# Modelling side-chain replacements in a nanobody against a bacterial methyltransferase domain

The target was a methyltransferase domain-containing protein from Gammaproteobacteria.

Target sequence: MSSFSIAWLDLREGSDFAARDKTLVTQALNWLGQATDRVSPDRIIVDLGAGTGSTLRALSKLGANNIVWRLVDLDEKLLDEALRRHGKNCLIEDYQADLTIIEELPLTGAHIVSASALFDLASSTFIDALVARLDARKTAVYAALNYDGTTTWSPAHPLDEKVLTAFNQDQHRDKGFGPALGPDCTGYLQKALENNGYAVTIQPSPWQLAAKDHAMLTELINGIAAAVSEGYGLTAQALEDWKNFRIANVAEGNCTVGHWDLLALPR

Starting nanobody, numbered sequentially along the chain: EVQLVESGGGLVQAGESLRLSCAASGSSLKIFLWGWYRQPPGKQREGVAAISSMDGTMYAESVKGRFAISKANAKNTVYLQMNSLRPEDTAVYYCKVSTYVGDYWGQGTQVTVSS

Predicted complex (target, then binder):
């Protein structure tokens, strides 16, 4: 799995929090309180692909407390940063681990397994193996910010649809978990969890990016252009024209990137 | 394998104090969390307090302000200072450590608070 820079994670975090569906978080935290005794340090959330702790911060802003956080990431530098930021104020267990080695994930005793911006990178094989490890009677799943395959721009450009189609095809490439589900991840995860006995709720969580988000828009545009630069039937000139148009319109345009949030509760 | 030895329990009167200790020995595994749990007579085991390697703490609501958890890293020992004890604090108290490979529990020490 490739590591993400702290700068990028920090840059996107405000938009992630704004997009994140608050009703699913509230429902998850209410369930967590009902599923544990009221005062136990046994309230355990395992955050997969935790990075610097953005999910910890988001849930804490929304009222999560008395949580033992199991932060799991391959990148030790991201985990070290999470500990630096939060270790004196939160109970954190930092697990440097390869998420694809399912047997070694610290899922025992977990009340919630969470992941943000992870499952669109995942294969069906990864999801099946993860779900098979879950105790559907005791462990909830909270999966946030899963790309849904839609990106809408204003003003429009004639190549927007071709670029989007190419980008969505690229999202199926193996990104470290096997062939990725990309925009198909939420539907697949929902069915896998329902077949394992969960009650699943899904809510939209789109990024809604405008002029104030110019740094993030610039990184998004550059990232899309890089991802579709070879093998998708766009000439280098056509892609450069699209990229220049998008950059030129960052100050006055907008972009909506579709995502789903999912909550799976034990029945 | 980590071995845990609790000490400091006993019989006290309401309003008095006790200090529990839990010393870890054995494997040099990194300990993420130290926890104190208790099992009152006829009831399920419940969490009391926890402290992380970074000194983050958590307390059960029923003991906040009366109990304090601390650790001595050089002695590989965690403490529970229990002040203003009440009869409802009567329980077997257990030490727990959480490590990279799993959780370990002590044998328990009896605390009895008479009215």
């Amino acid at each position: 799995m490739s590591s993400f820079s702290i700068a990028w994670l920090d840059l996107r975090e405000g938009s992630d929090f704004a997009a994140r569906d608050k009703t699913l978080v509230t429902q998850a935290l209410n369930w967590l309180g009902q599923a544990t005794d009221r005062v136990s340090p046994d309230r355990i959330i395992v955050d997969l692909g935790a990075g610097t702790g953005s999910t910890l911060r988001a849930l804490s802003k929304l009222g999560a407390n008395n949580i033992v956080w199991r932060l799991v990431d391959l990148d030790e530098k991201l985990l070290d940063e999470a500990l630096r930021r939060h270790g004196k104020n939160c109970l954190i267990e930092d697990y440097q681990a390869d998420l694809t080695i399912i047997e070694e994930l610290p899922l025992t005793g977990a009340h919630i397994v969470s992941a943000s911006a992870l499952f669109d990178l995942a294969s069906s094989t990864f999801i099946d193996a993860l779900v098979a490890r879950l105790d559907a009677r005791k462990t909830a799943v909270y999966a946030a910010l899963n790309y849904d395959g839609t990106t809408t721009w204003s003003p429009a450009h004639p190549l927007d649809e071709k670029v989007l189609t190419a980008f969505n095809q690229d999202q199926h490439r193996d990104k470290g978990f096997g062939p990725a589900l990309g925009p198909d991840c939420t539907g697949y995860l929902q069915k896998a969890l329902e077949n394992n006995g969960y009650a699943v709720t899904i809510q939209p969580s789109p990024w809604q990016l405008a002029a104030k988000d110019h740094a993030m828009l610039t990184e998004l545009i550059n990232g899309i252009a890089a991802a579709v630069s070879e093998g998708y039937g766009l000439t280098a000139q056509a892609l450069e024209d699209w990229k220049n148009f998008r950059i030129a319109n960052v100050a006055e345009g907008n972009c909506t990137v579709g995502h789903w949030d999912l909550l799976a509760l034990p029945r | 394998e980590v071995q845990l030895v609790e000490s400091g329990g006993g019989l006290v009167q309401a309003g008095e104090s006790l200090r529990l200790s839990c010393a870890a020995s054995g494997s040099s595994l990194k300990i993420f969390l130290w926890g104190w749990y208790r099992q009152p007579p006829g009831k399920q085991r419940e969490g009391v307090a926890a402290i992380s390697s970074m000194d983050g703490t958590m307390y059960a609501e029923s003991v906040k302000g009366r109990f304090a958890i601390s650790k001595a890293n050089a002695k590989n020992t965690v403490y529970l200072q229990m002040n203003s004890l009440r009869p409802e604090d009567t329980a077997v108290y257990y030490c727990k450590v959480s490590t990279y490979v799993g959780d370990y529990w002590g044998q328990g020490t009896q605390v009895t608070v008479s009215s």

All structures and binding effects here were predicted by a model, and experiments might show something different.

## 1. Met58Leu

The starting nanobody was the first template. Its Met58, in CDR2, rested against the target's Asn66 and Leu91. What happened to predicted binding with Met58Leu was that it went down, and the template stayed as it was.

The model could not place this mutant reliably, so its contacts were unknown. Leucine is hydrophobic like methionine but shorter and branched, which suggested that shape mattered here.

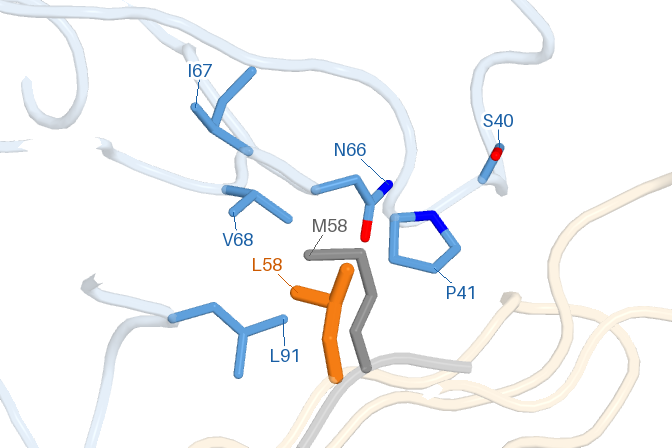
Met58Leu near target Asn66 and Leu91, with the old side chain gray, the new one orange and target residues blue. Throughout, dashed lines are the polar contacts of just the one model drawn; the discussion ignores those that don't recur across predictions.

## 2. Gly56Asp + Thr57Leu

In CDR2, Gly56 lightly brushed the target's Gly87, Lys88 and Leu91, while Thr57 grazed Leu91. Where both replacements were made, computed affinity fell sharply, and the pair was dropped.

No dependable binding position emerged. Aspartate may have crowded a spot beside the target's loop, but the leucine could also have been responsible.

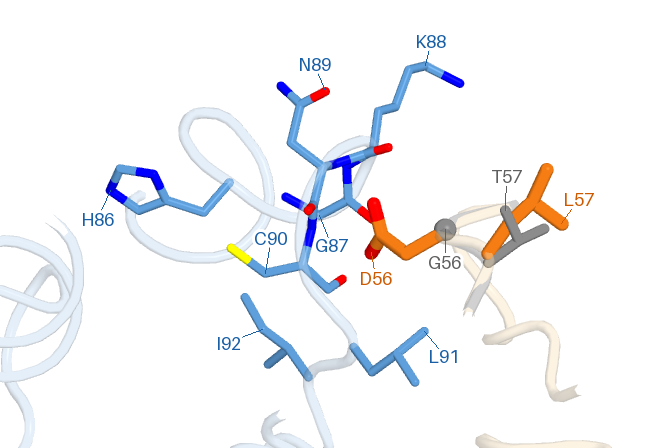
Gly56Asp + Thr57Leu laid onto the template's pose, near target Gly87, Lys88 and Leu91.

## 3. Met58Ala + Ser98Glu

This mutant changed the binder's Met58, which lay against target Asn66 and Leu91, and CDR3's Ser98, at the edge of target Glu93. Once both replacements were made, the binder was predicted to grip far more loosely than the template, which was retained.

The complex was too uncertain to read. Alanine removes most of methionine's contact surface, and glutamate would bring a negative charge close to Glu93. Either could have hurt.

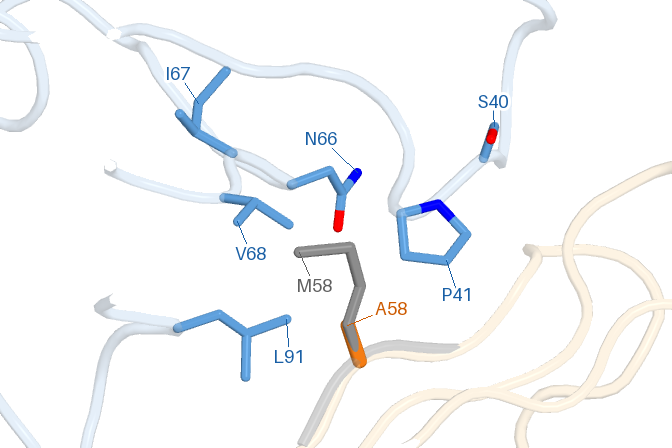
Met58Ala laid onto the template's pose, near target Asn66 and Leu91.

## 4. Phe32Leu + Met54Gly

Phe32 in CDR1 covered Glu93, Asp94 and Tyr95 on a target strand, and Met54 in CDR2 leaned on the target's Gly87. The predicted verdict on this pair was strongly beneficial, and the mutant became the template.

Leu32 kept the contacts with Glu93 and Tyr95, while Gly54 only skimmed Gly87 and Lys88. The binder's Gly56 gained a backbone-to-backbone hydrogen bond with Gly87, and its Tyr100 now lay against target Gln96. Shedding bulk may have let the loops settle closer, although neither replacement could be credited alone.

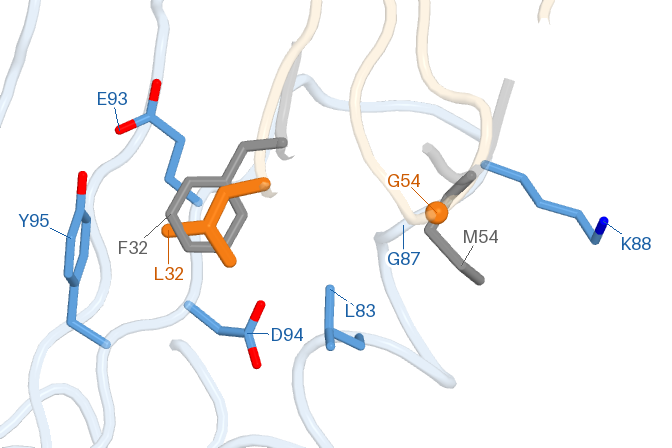
Phe32Leu + Met54Gly, with target Gly87, Lys88, Glu93, Asp94 and Tyr95.

## 5. Ser52Asp + Ser53Ala

CDR2's Ser52 sat against target Leu91, and Ser53 made marginal contact with Ile92 and Asp94. What these replacements produced was much weaker predicted binding, so neither was kept.

The model found no convincing arrangement for the complex. A charged aspartate would plausibly be hard to accommodate against hydrophobic Leu91, though losing the hydroxyl of Ser53 might also have counted.

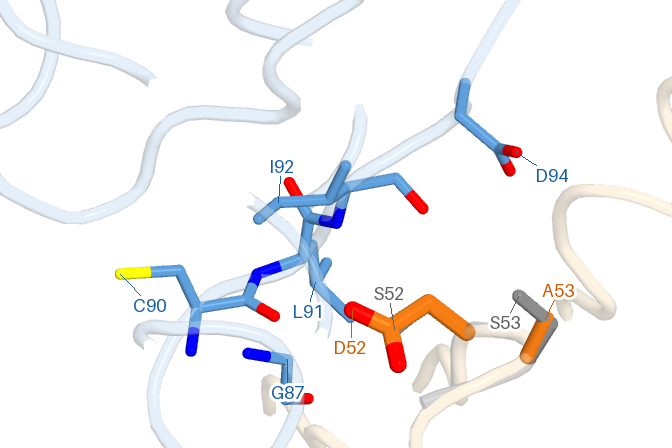
Ser52Asp + Ser53Ala laid onto the template's pose, near target Leu91, Ile92 and Asp94.

## 6. Ser53Gly + Asp55Tyr

The binder's Ser53 grazed target Ile92 and Asp94, and Asp55 grazed Gly87 and Lys88. In the model, the two replacements appeared to leave the nanobody far worse at binding, and they were discarded.

Gly53 made no consistent contact, and Tyr55 reached Gly87 and Lys88 only lightly. Further away, binder Leu33 lost target Val68, and Tyr100 lost both its packing and its hydrogen bond with Gln96. An altered CDR2 shape may have shifted the whole binder.

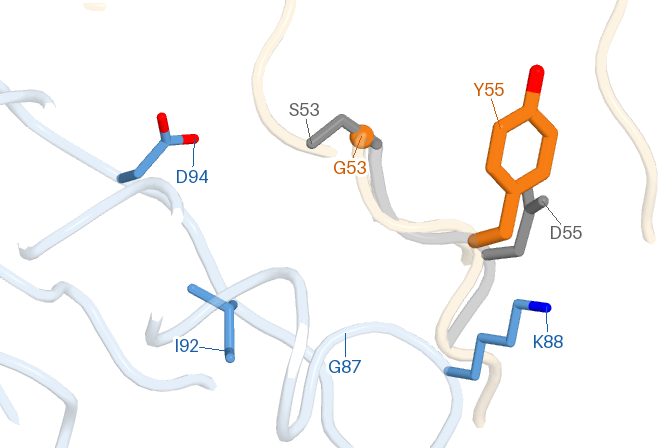
Ser53Gly + Asp55Tyr, with target Gly87, Lys88, Ile92 and Asp94.

## 7. Leu33Trp + Thr57Ile

Leu33 in CDR1 nestled against the target's Val68, Leu91 and Glu93, whereas Thr57 in CDR2 had been peripheral in the starting complex. With this pair, predicted binding went down steeply, and the template was unchanged.

The mutant's position on the target was unresolved. Tryptophan was probably too large for the space leucine filled, but a cost from Ile57 could not be excluded.

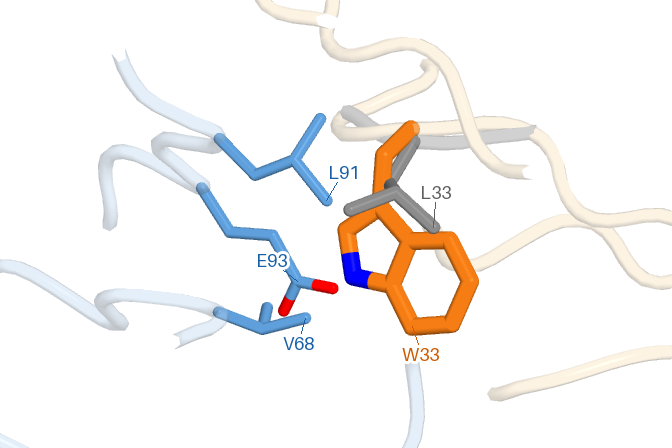
Leu33Trp laid onto the template's pose, near target Val68, Leu91 and Glu93.

## 8. Met58Gln

In the current template, the binder's Met58 touched target Ser40, Pro41, Asn66, Ile67 and Leu91. Where glutamine took its place, modelled affinity climbed, and this mutant became the template.

Gln58 kept Asn66 and Leu91. Meanwhile, the binder's Tyr100 let go of target Gln96 and hydrogen-bonded to the backbone of Asp94. Unlike leucine or alanine, glutamine preserves methionine's long, slender stem, and its amide tip may have suited the polar groups around Asn66.

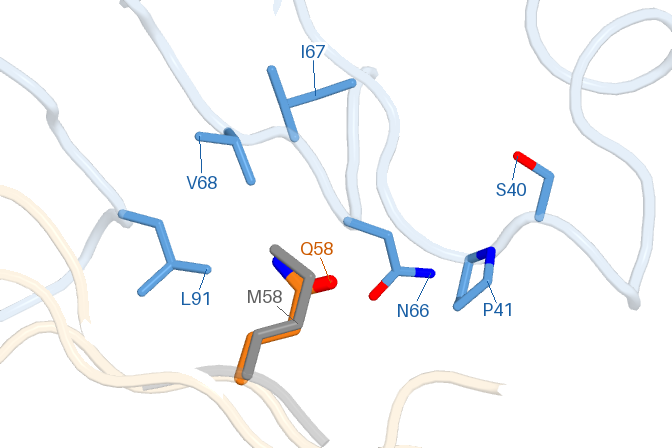
Met58Gln, with target Ser40, Pro41, Asn66, Ile67 and Leu91.

## 9. Ser98Leu

Ser98 in CDR3 now formed a hydrogen bond with target Glu93. Once it became leucine, the binder was expected to hold the target much more loosely, so serine stayed.

No trustworthy complex was obtained. Leucine cannot make that hydrogen bond and would put hydrophobic bulk beside a carboxylate. Together with the earlier mutant carrying Glu98, this suggested a preference for a small polar residue.

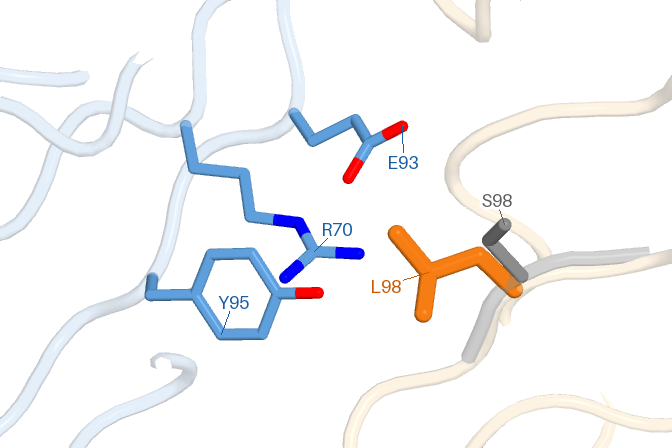
Ser98Leu, with target Arg70, Glu93 and Tyr95.

## 10. Leu33Pro + Gly56Trp

The binder's Leu33 contacted target Val68, Leu91 and Glu93, and Gly56 made its backbone hydrogen bond with Gly87. The computed verdict on these replacements was severely detrimental, and both were left behind.

The model could not settle on a binding mode. Proline restricts the backbone and lacks leucine's reach, while tryptophan would need a great deal of room beside the target's loop. Their separate effects remained unknown.

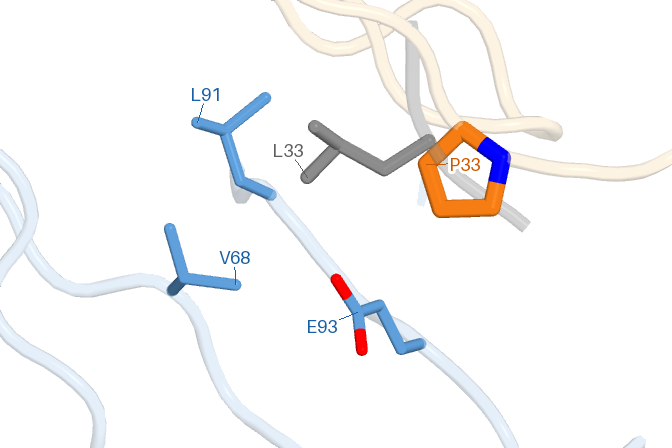
Leu33Pro laid onto the template's pose, near target Val68, Leu91 and Glu93.

## 11. Leu32Ile

CDR1's Leu32 lay against target Glu93 and Tyr95. What isoleucine produced there was far weaker predicted binding, and leucine was retained.

The mutant had no reliable placement. Isoleucine is the same size as leucine but branches right next to the backbone, which neither leucine nor the original phenylalanine does. That branch may have disturbed the loop or its fit against the target strand.

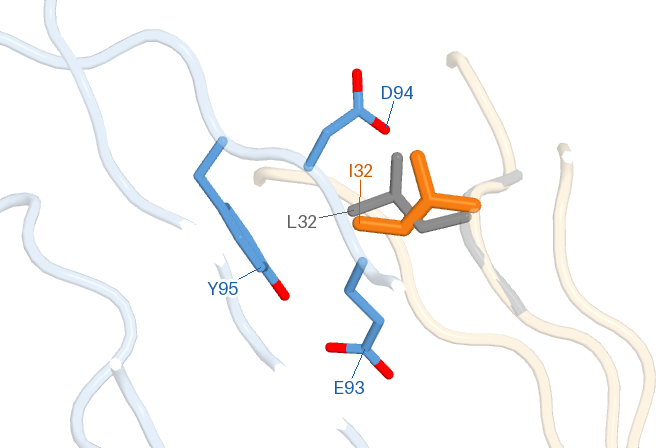
Leu32Ile, with target Glu93, Asp94 and Tyr95.

## 12. Thr99Ile + Val101Ser

In CDR3, Thr99 only brushed target Tyr95, and Val101 had no lasting contact with the target. In the model, this pair appeared to leave the nanobody better at binding, and it was carried into the template.

Ile99 still just brushed Tyr95, and Ser101 stayed clear of the target. Between them, Tyr100 moved its hydrogen bond from the backbone of target Asp94 back to that of Gln96. The contacts did not really explain the gain, though a change in loop shape was possible.

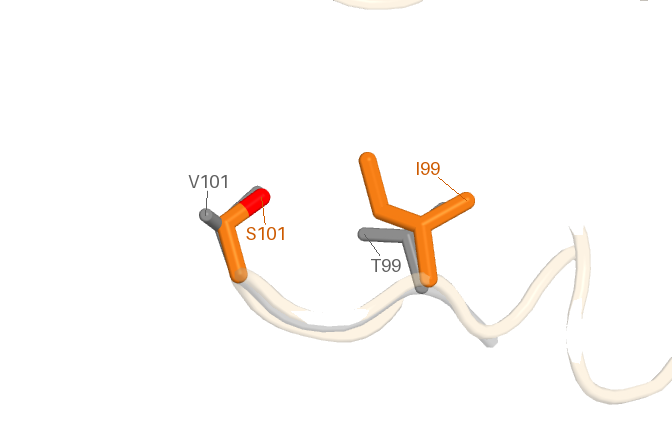
Thr99Ile + Val101Ser, with no target residue close enough to be drawn.

## 13. Gly56Asn + Tyr100Phe

The binder's Gly56 was bonded backbone to backbone with target Gly87. Its Tyr100 lay against Tyr95 and hydrogen-bonded to the backbone of Gln96. Predicted binding dropped a long way with these replacements, and the template stood.

The resulting complex was too doubtful to interpret. Phenylalanine keeps the ring but lacks the hydroxyl that probably made the bond to Gln96, and asparagine may have crowded position 56. Either change might have been enough.

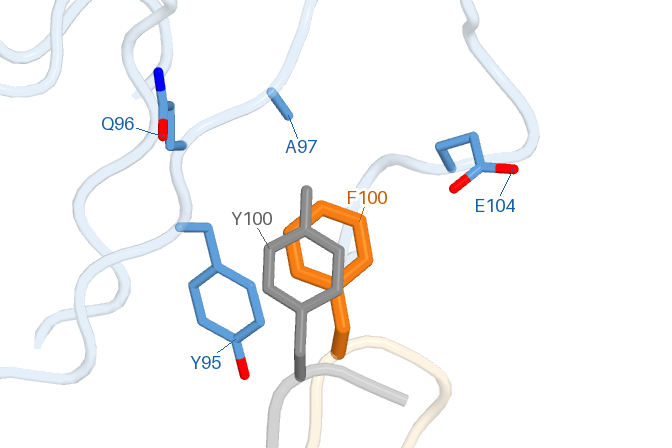
Tyr100Phe, with target Tyr95, Gln96 and Ala97.

## 14. Gly56Ala

Here the binder's Gly56, the backbone partner of target Gly87, was changed alone. Where alanine was introduced, predicted affinity was roughly preserved, and the template kept its glycine.

Ala56 traded the hydrogen bond for packing against target Lys88, Asn89, Cys90 and Leu91. The binder's Ala50 lost touch with Leu91, and Ser52 lost a hydrogen bond to the backbone of Cys90. Gains and losses seemed to cancel. A methyl group apparently fitted, whereas every mutant with a larger residue here had fared badly, always alongside a second replacement.

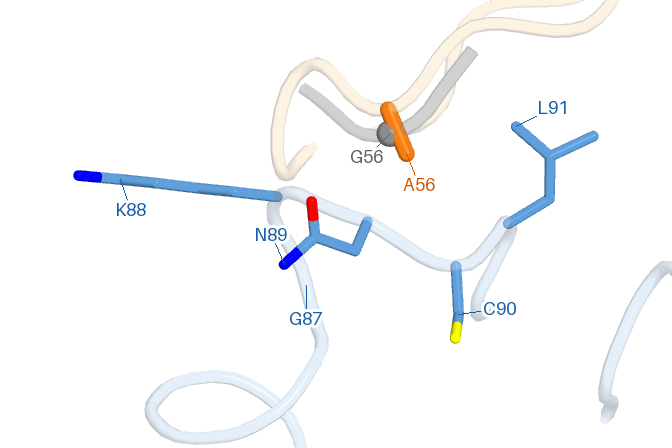
Gly56Ala, with target Gly87, Lys88, Asn89, Cys90 and Leu91.

## 15. Ser28Asn + Ser52Ala

Ser28 in CDR1 made no regular target contact. Ser52 in CDR2 touched target Leu91 and hydrogen-bonded to the backbones of Cys90 and Ile92. Once both were replaced, the binder was predicted to grip about as tightly as the template, which was kept.

Asn28 remained away from the target, and Ala52 held on to Leu91 without the hydrogen bonds. Given the earlier mutant carrying Asp52, being small and uncharged may have mattered more here than having a hydroxyl.

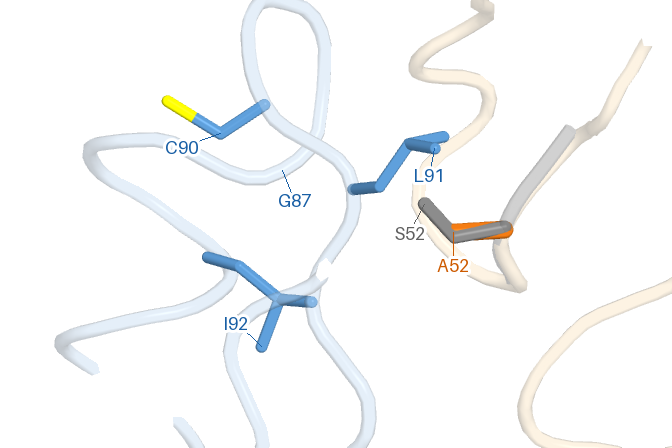
Ser52Ala, with target Cys90, Leu91 and Ile92.

## What the predictions favored

The best design was mutant 12, carrying Phe32Leu + Met54Gly + Met58Gln + Thr99Ile + Val101Ser. Its predicted binding was far better than that of the starting nanobody, and its interface was modelled with confidence.

Final sequence: EVQLVESGGGLVQAGESLRLSCAASGSSLKILLWGWYRQPPGKQREGVAAISSGDGTQYAESVKGRFAISKANAKNTVYLQMNSLRPEDTAVYYCKVSIYSGDYWGQGTQVTVSS

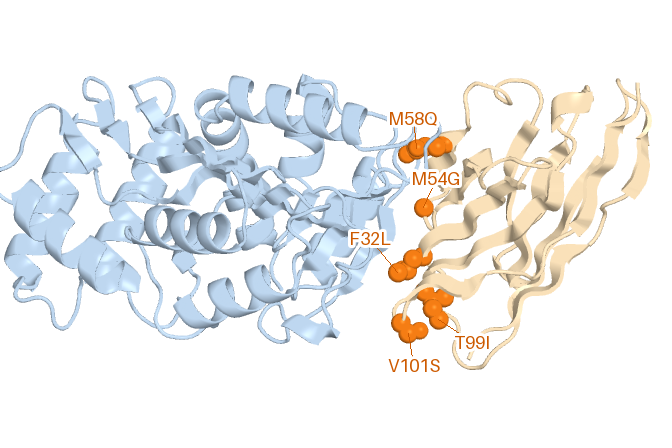
The whole final complex, with the target pale blue, the binder pale orange and side chains that differ from the start as orange spheres.

The modelled interface centered on the target's strand from Ile92 to Gln96 and the loop before it, especially Leu91. In CDR1, the predictions favored leucine at 32, against Glu93 and Tyr95, and at 33, against Val68, Leu91 and Glu93. The binder's Lys30 formed a salt bridge with target Asp94, and framework Tyr37 touched Pro41 and hydrogen-bonded to Asp42, though neither was tested by replacement.

In CDR2, the predictions favored small residues near the target's loop: serine or alanine at 52, glycine or alanine at 56, and Gly54, which arrived together with Leu32. The binder's Ala50 added contact with Leu91. Position 58 did best with a long, polar glutamine, which in the final complex touched Asn66 and Leu91 and hydrogen-bonded to the backbone of Ile67. In CDR3, the preferred design kept small, polar Ser98 and had Tyr100 spanning target Tyr95 and Gln96.

The clearest things to avoid, each predicted to weaken binding on its own, were isoleucine at 32 and leucine at 58 or 98. Paired replacements also argued, less directly, against tryptophan or proline at 33, negative charge at 52 or 98, anything larger than alanine at 56, changes to Ser53 or Thr57, tyrosine at 55, and removing the hydroxyl of Tyr100.